Sequence variants of a minibinder against a HicB-like antitoxin

Target, a HicB-like antitoxin domain-containing protein (possibly one domain of it): MEKYTVVVEKGENGYYIAYVPSIPGCHTQAKTIRQLMERIREAIELCLECGMKPEQKTSFVGVRTVALDGHGTASPA

Starting binder, 69 residues: SDMERILRFIAYNFPNDPNYDPEGSPEENLAFLKRVRDAQDPRSRRGRDLKDAYGRLIKKLEKAIAEAQ

In silico complex, binder last:
């Protein structure tokens, strides 16, 4: 059984966007998470049937957040 | 169906490509896929792999078009 990491984001209009980091160009969108997961599975299956595989094998480790301490500090105009 | 699955894939993976027509017929989508395949760089492993993958997707769409006739 193969597993793929799916990243889910929400757009300004309320649509959810999904993409698969290990398969470039494999992404979809939907109004609900349930539809989104159905559609991204469809896209992954099609990609695999066509042999669209990552160039290098990678393993998911996690997501990290980086804060920028100098955020928004304007340079003197 | 395979037709709908393939057309949906194209719509979501190439929405900003200037050569993609969201109102295009299946035959127009087939022509679009052929341009995508031919644009892949054959000098790189990724480009060769993508050419082959799009070739398989093209064959799937050709079969779906033939079956709809």
């Amino acid at each position: 059984m193969e597993k793929y990491t799916v990243v889910v984001e929400k757009g300004e209009n309320g649509y959810y966007i999904a993409y698969v980091p290990s398969i470039p160009g494999c992404h979809t969108q939907a109004k609900t998470i349930r539809q989104l997961m159905e559609r991204i599975r469809e896209a992954i299956e099609l990609c695999l049937e066509c042999g669209m595989k990552p160039e290098q094998k990678t393993s998911f480790v996690g997501v990290r957040t980086v804060a920028l301490d100098g955020h928004g500090t304007a340079s003197p105009a | 169906s395979d037709m709908e699955r393939i057309l949906r894939f194209i719509a979501y993976n190439f929405p900003n490509d200037p050569n993609y027509d969201p109102e295009g017929s299946p035959e127009e989508n087939l022509a679009f896929l052929k341009r995508v395949r031919d644009a892949q760089d054959p000098r790189s492993r990724r480009g060769r792999d993508l050419k082959d993958a799009y070739g398989r997707l093209i064959k799937k769409l050709e079969k779906a078009i033939a079956e709809a006739q």

The site centred on a target helix bearing Arg39, acidic Glu42 and Glu49, and nonpolar Leu46 and Cys50. Beside it lay a strand, His27 to Gln29, and loops carrying Pro24, Gly25, Gly51, Met52 and Glu55. The binder's first helix spanned the target's helix and strand, while its third helix covered the patch around target Cys50 and Met52.

All structures and binding changes here were computed, not observed. Each variant was built on the incumbent, the best design up to that point.

R5K with Y12F was predicted to bind about as well as the start, which remained the incumbent. Binder Lys5 lost arginine's salt bridge to target Glu49. Binder Phe12, lacking a hydroxyl, lost the hydrogen bond to target Arg39 but still lay against the strand. Neither polar link appeared essential here.

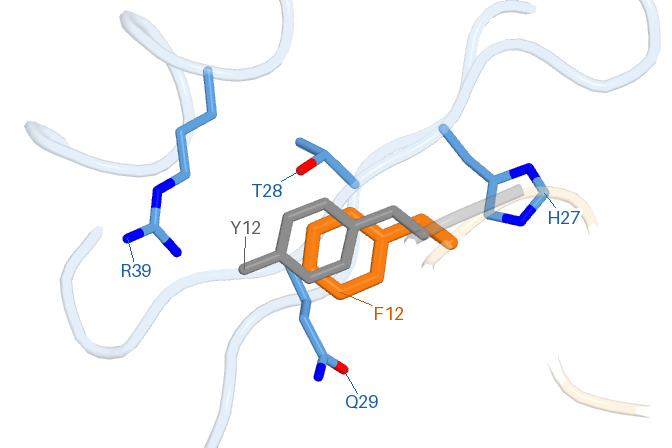
Y12F with target His27, Thr28, Gln29 and Arg39; close-ups show the old side chain gray, the new one orange and target residues blue. These views use one predicted model apiece and draw its polar contacts as dashes; the description keeps to bonds found in a majority of the models.

The model estimated that R56F with L57I boosted binding. Binder Arg56 had hydrogen-bonded to the backbone of target Cys50, whereas Phe56 lay across target Cys50, Gly51 and Met52. Binder Ile57 met target Met52 instead of Leu46 and Cys50. A flat ring plausibly suited this uncharged surface, though the two mutations' effects could not be separated. The pair became the incumbent.

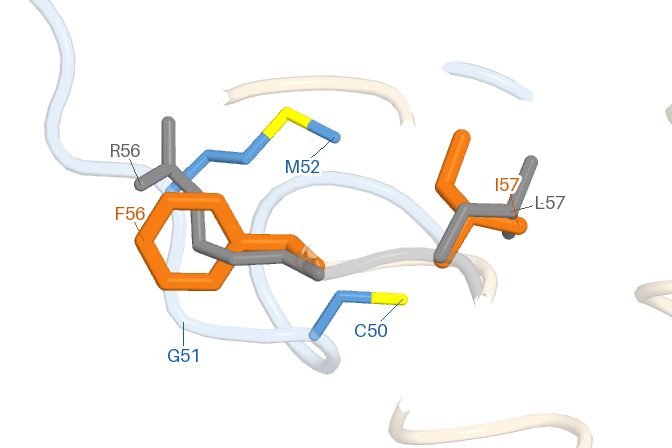
R56F and L57I with target Cys50, Gly51 and Met52, the old binder laid onto the new pose.

Introduced together, D49L and K60H severely compromised predicted affinity and were dropped. Binder Asp49 had rested against target Pro24, and binder Lys60 against target Leu46 and Cys50. The variant could not be placed reliably, leaving no new contacts to explain the loss.

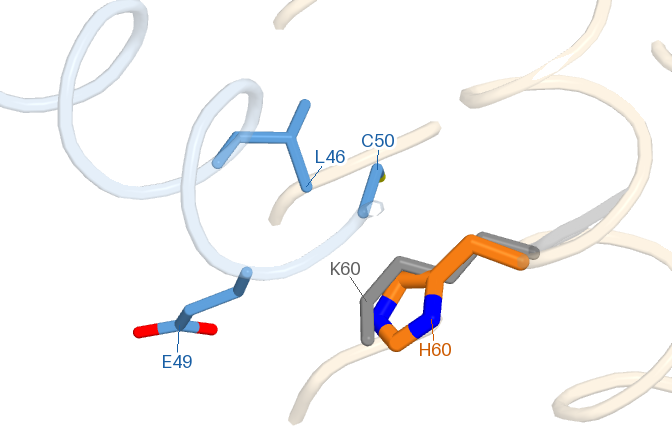
K60H with target Leu46, Glu49 and Cys50.

D49M with A53M was flagged for a large predicted affinity loss and set aside. Its position on the target was uncertain. Binder Ala53 had sat directly against target Met52, so a long methionine may not have fitted, but replacing binder Asp49 again could equally have been responsible.

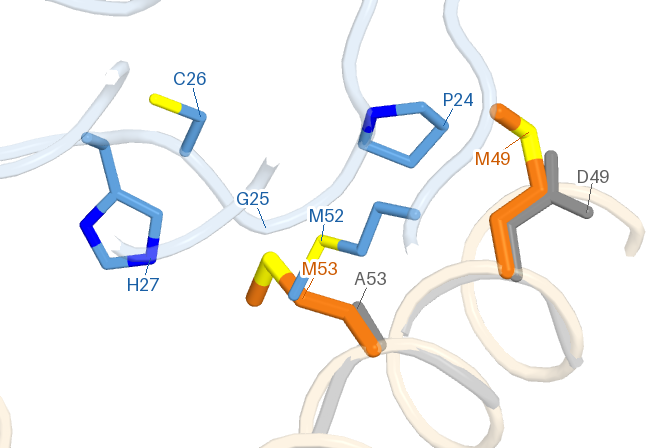
A53M and D49M with target Pro24, Gly25, Cys26, His27 and Met52, the variant laid onto the earlier design's pose.

With D2H, computed affinity increased greatly relative to the incumbent. Binder Asp2, early in the first helix, had held a negative charge close to target Glu49, and histidine replaced that pairing with a hydrogen bond. Binder Tyr54 also gained a hydrogen bond to target His27. Relief of charge repulsion was the likeliest explanation, and D2H was carried forward.

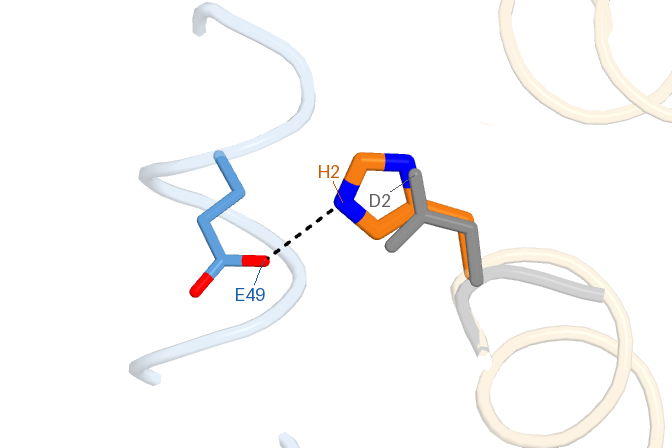
D2H with target Glu49.

Against this incumbent, the variant with D52R and I57L was predicted to bind tighter. Restored binder Leu57 reached target Leu46, Cys50 and Met52, where isoleucine had reached only Met52. Leucine branches farther from the backbone and may have filled the patch better. Binder position 52 made no lasting contact either way, although its charge reversal could have contributed. Both mutations were kept.

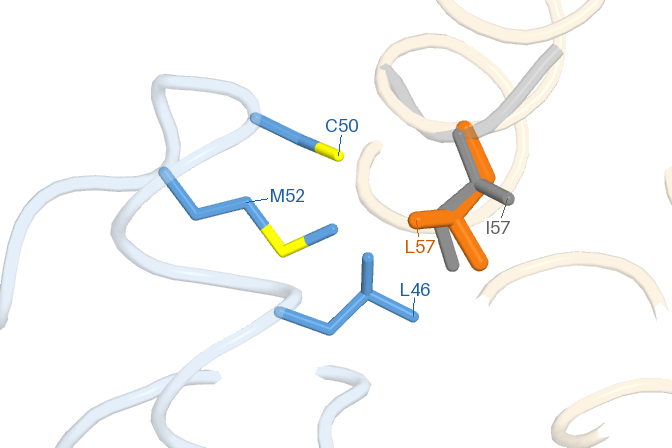
I57L with target Leu46, Cys50 and Met52.

The model estimated that R5Y sharply diminished binding, so the incumbent stood. Binder Arg5 had leaned on target Leu46 while forming a salt bridge with target Glu49. The variant yielded no trustworthy complex, but a rigid, neutral ring was probably a poor substitute for a flexible cation beside this acidic helix.

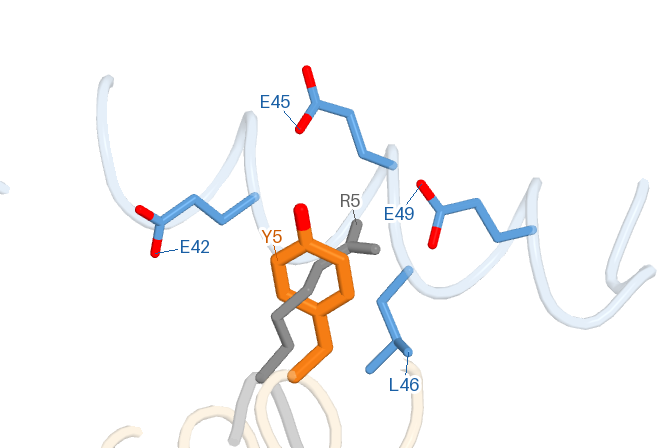
R5Y with target Glu42, Glu45, Leu46 and Glu49.

Introduced into the binder, Y12R roughly conserved predicted affinity and was not adopted. Binder Arg12 kept the backbone hydrogen bond that tyrosine by now made to target Gln29 and added a salt bridge to target Glu42. However, it approached the positive target Arg39, and binder Arg8 lost its own bridge to Glu42. Gains and costs seemed to cancel.

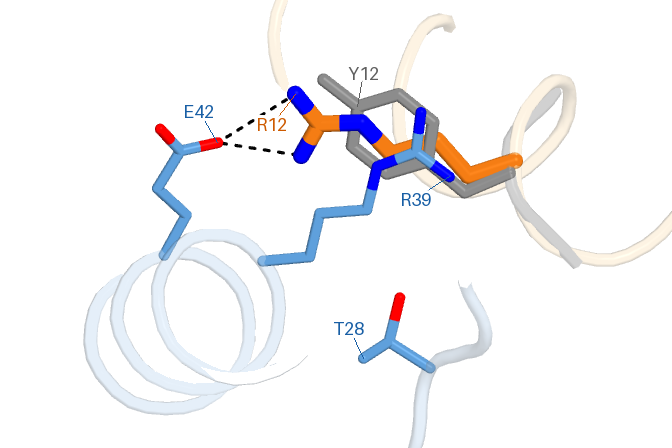
Y12R with target Thr28, Arg39 and Glu42.

Y54Q with K60Q was flagged for a large loss of computed affinity and discarded. Binder Gln60 still touched target Cys50, as lysine had, but binder Gln54 lost tyrosine's hydrogen bond to target His27. Glutamine may have been too short to reach, and removing a positive charge near the acidic helix may also have hurt.

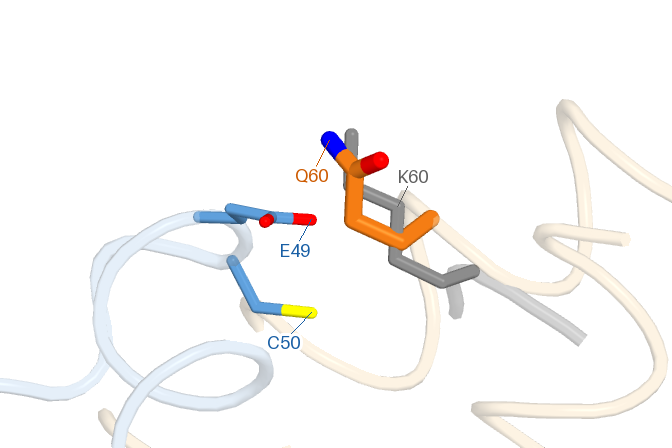
K60Q with target Glu49 and Cys50.

With F9Y and Y12Q, predicted affinity decreased relative to the incumbent, and neither was kept. Binder Phe9 had nestled against target His27 and Leu46. Tyrosine hydrogen-bonded to His27, but binder Asn13 lost its bonds to that residue, and binder Gln12 lacked the backbone bond to target Gln29. The new hydroxyl may merely have displaced an existing partner.

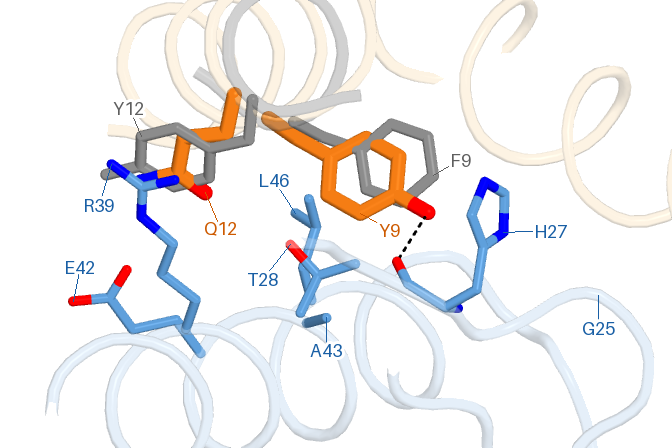
F9Y and Y12Q with target Gly25, His27, Thr28, Arg39, Glu42, Ala43 and Leu46.

The variant with R5Y and F9Q was predicted to bind far more weakly than the incumbent and was rejected. No dependable arrangement emerged. R5Y had already done comparable harm alone, so the cost of taking the binder's Phe9 ring away from target His27 and Leu46 remained unknown.

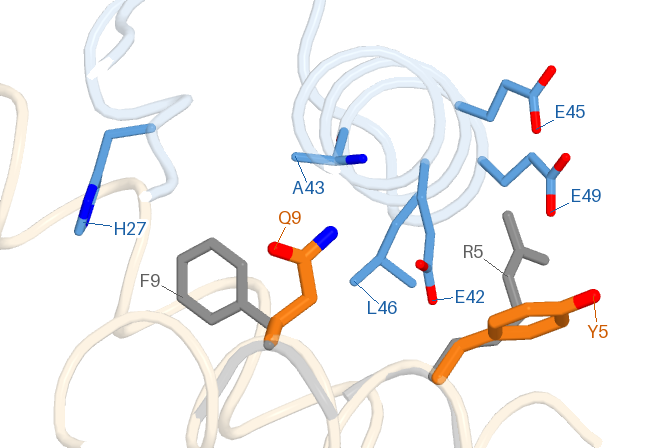
R5Y and F9Q with target His27, Glu42, Ala43, Glu45, Leu46 and Glu49, the variant laid onto the earlier design's pose.

The model estimated that L57S greatly diminished binding, and leucine stayed. Although the variant's placement was unresolved, a small polar serine presumably could not cover target Leu46, Cys50 and Met52 as binder Leu57 had. Serine also favors helices less than leucine does.

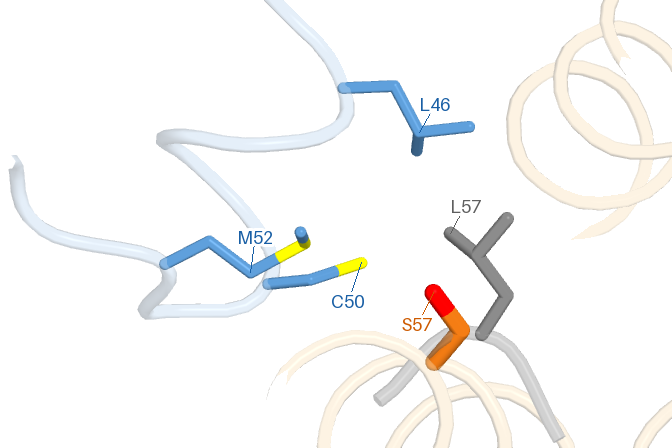
L57S with target Leu46, Cys50 and Met52.

Introduced together, I6V and F56D badly compromised modelled affinity and were dropped. The binder found no convincing position. Valine shortened a side chain that had touched target Leu46, while aspartate put a charge where a ring had covered target Cys50 to Met52. Either could have disrupted the nonpolar contact.

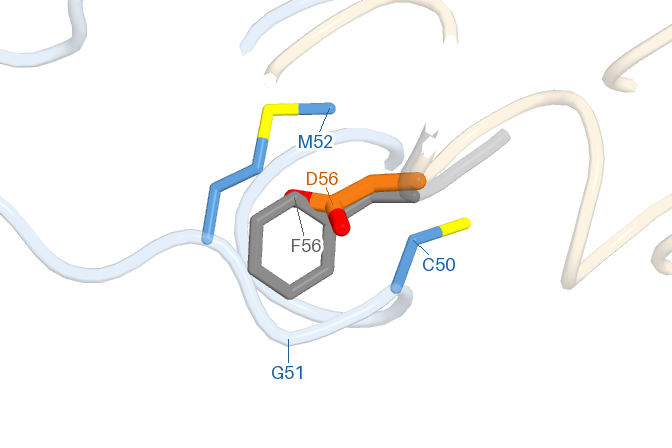
F56D with target Cys50, Gly51 and Met52, the variant laid onto the earlier design's pose.

F14Y with K60R registered as roughly neutral for predicted affinity, leaving the incumbent in place. Binder Phe14, in a loop, had only grazed target Gln29, and tyrosine made no persistent contact. Binder Arg60 preserved lysine's charge and its contact with target Cys50. Binder Phe9 left target Leu46 and binder Asn13 lost its bonds to target His27, without evident net cost.

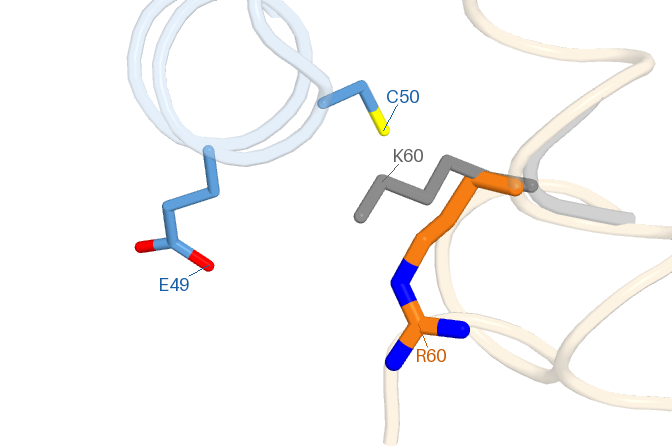
K60R with target Glu49 and Cys50.

With P42T and F56K, computed affinity fell far below the incumbent's, and both were discarded. Binder loop position 42 had no stable target contact before or after. Binder Lys56 touched target Cys50 but gave up Gly51 and Met52, and the binder shifted on the site. Losing the ring was a plausible cause, though removing proline could also have loosened the loop.

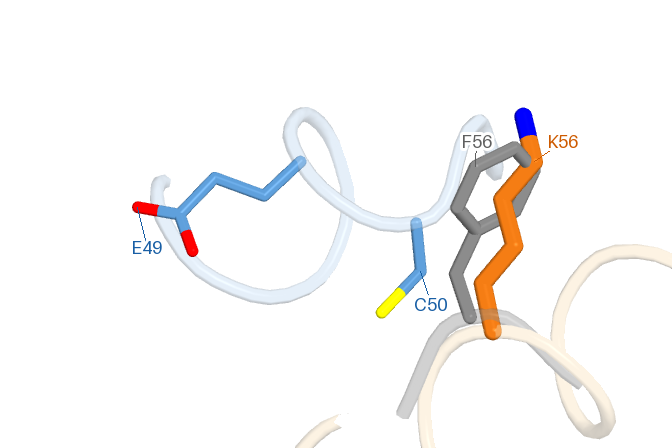
F56K with target Glu49 and Cys50, the old binder laid onto the new pose.

Against the incumbent, the variant with Y12Q and F56A was predicted to bind more weakly and was not kept. Binder Ala56 only brushed target Cys50 and Gly51, while binder Gln12 stayed against target Arg39 without the backbone bond to target Gln29. Alanine was probably too small to cover the loop.

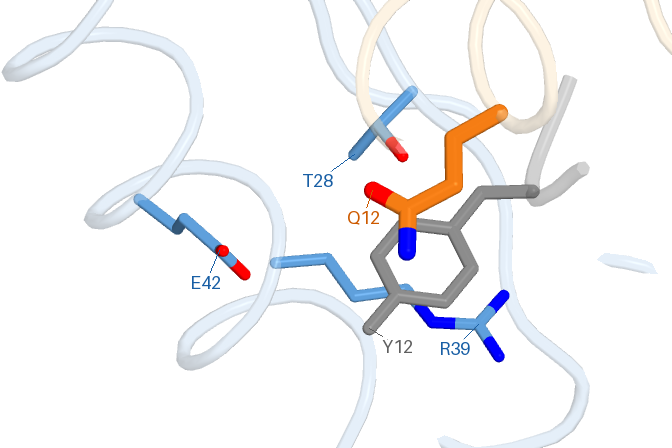
Y12Q with target Thr28, Arg39 and Glu42.

The model estimated that Y12Q with Y54Q steeply diminished binding, so the incumbent held. Binder Gln12 retained tyrosine's contacts with target Gln29 and Arg39, but binder positions 54 and 13 both lost their hydrogen bonds to target His27. This second large loss involving Y54Q suggested that binder Tyr54 mattered, although it had not been changed alone.

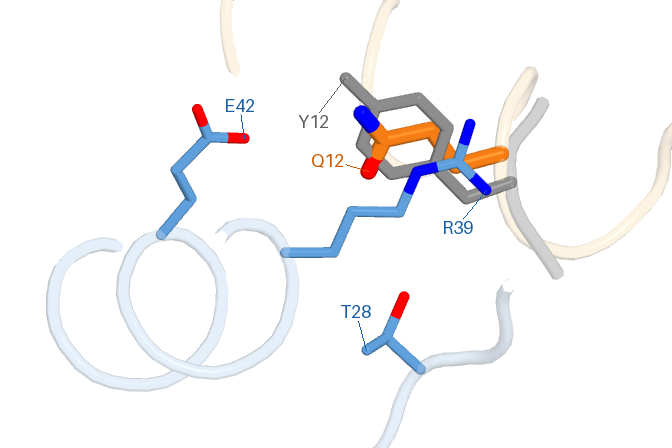
Y12Q with target Thr28, Arg39 and Glu42.

Introduced alone, R5K left expected affinity about the same and was not adopted. This time binder Lys5 reproduced both arginine's contact with target Leu46 and its salt bridge to target Glu49. A long, flexible, positive side chain of either kind seemed sufficient.

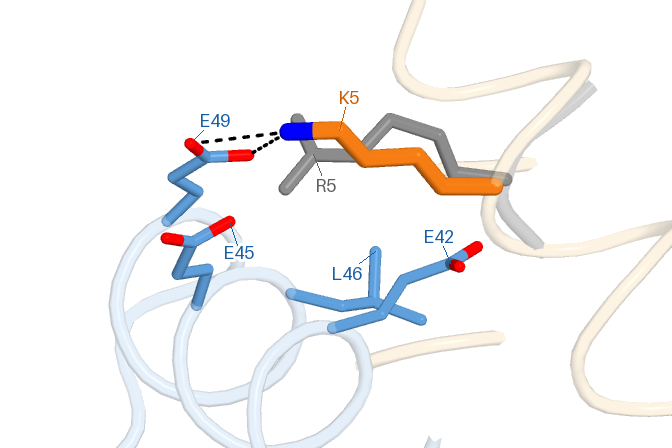
R5K with target Glu42, Glu45, Leu46 and Glu49.

H2V with Y12Q was flagged as making little difference to predicted affinity, and the incumbent remained. Binder Val2 touched target Glu49 without histidine's hydrogen bond, and binder Gln12 kept the contacts with target Gln29 and Arg39. Tolerance of valine suggested that D2H had helped mainly by removing a negative charge.

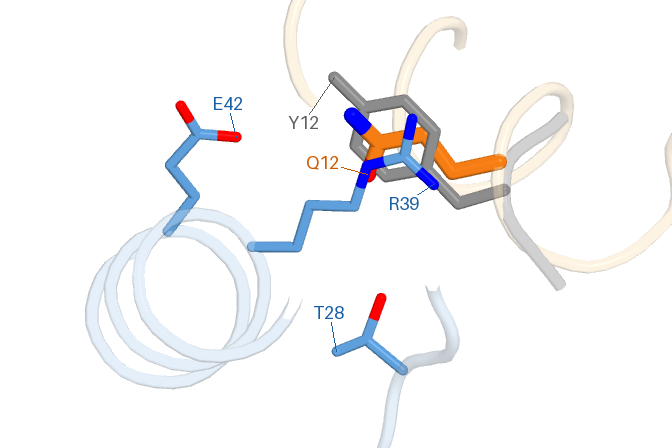
Y12Q with target Thr28, Arg39 and Glu42.

The best design overall carried D2H, D52R and R56F, with binder position 57 back at leucine, and was predicted to bind far better than the start.

Its sequence: SHMERILRFIAYNFPNDPNYDPEGSPEENLAFLKRVRDAQDPRSRRGRDLKRAYGFLIKKLEKAIAEAQ

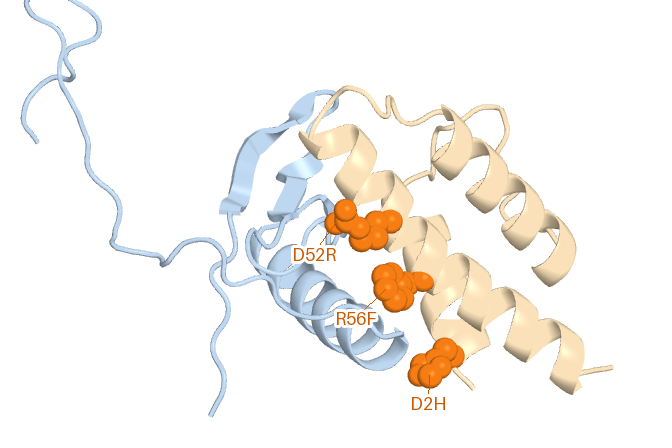
The whole final complex, with the target pale blue, the binder pale orange and side chains differing from the start as orange spheres.

For this target, the predictions favored nonpolar cover over Leu46, Cys50 and Met52. The binder's third helix supplied it with an aromatic ring at 56, leucine at 57 and a small residue at 53, joined by Ile6 and Phe9 from the first helix. Around that patch, they favored binder Tyr54 hydrogen-bonded to target His27, arginine or lysine at binder position 5, and a non-acidic residue at binder position 2 facing target Glu49. The best model also paired binder Arg8 with target Glu42, binder Arg45 with target Glu55, and binder Asn13 with target His27, though none of these was mutated. Binder position 12 accepted several side chains, and position 60 accepted lysine or arginine.

The clearest things to avoid in the binder, according to the predictions, were aspartate at 2, tyrosine at 5 and serine at 57. Paired mutations argued less directly against small or charged residues at 56, glutamine at 54, more polar residues at 9, and bulky nonpolar replacements at 49 or 53.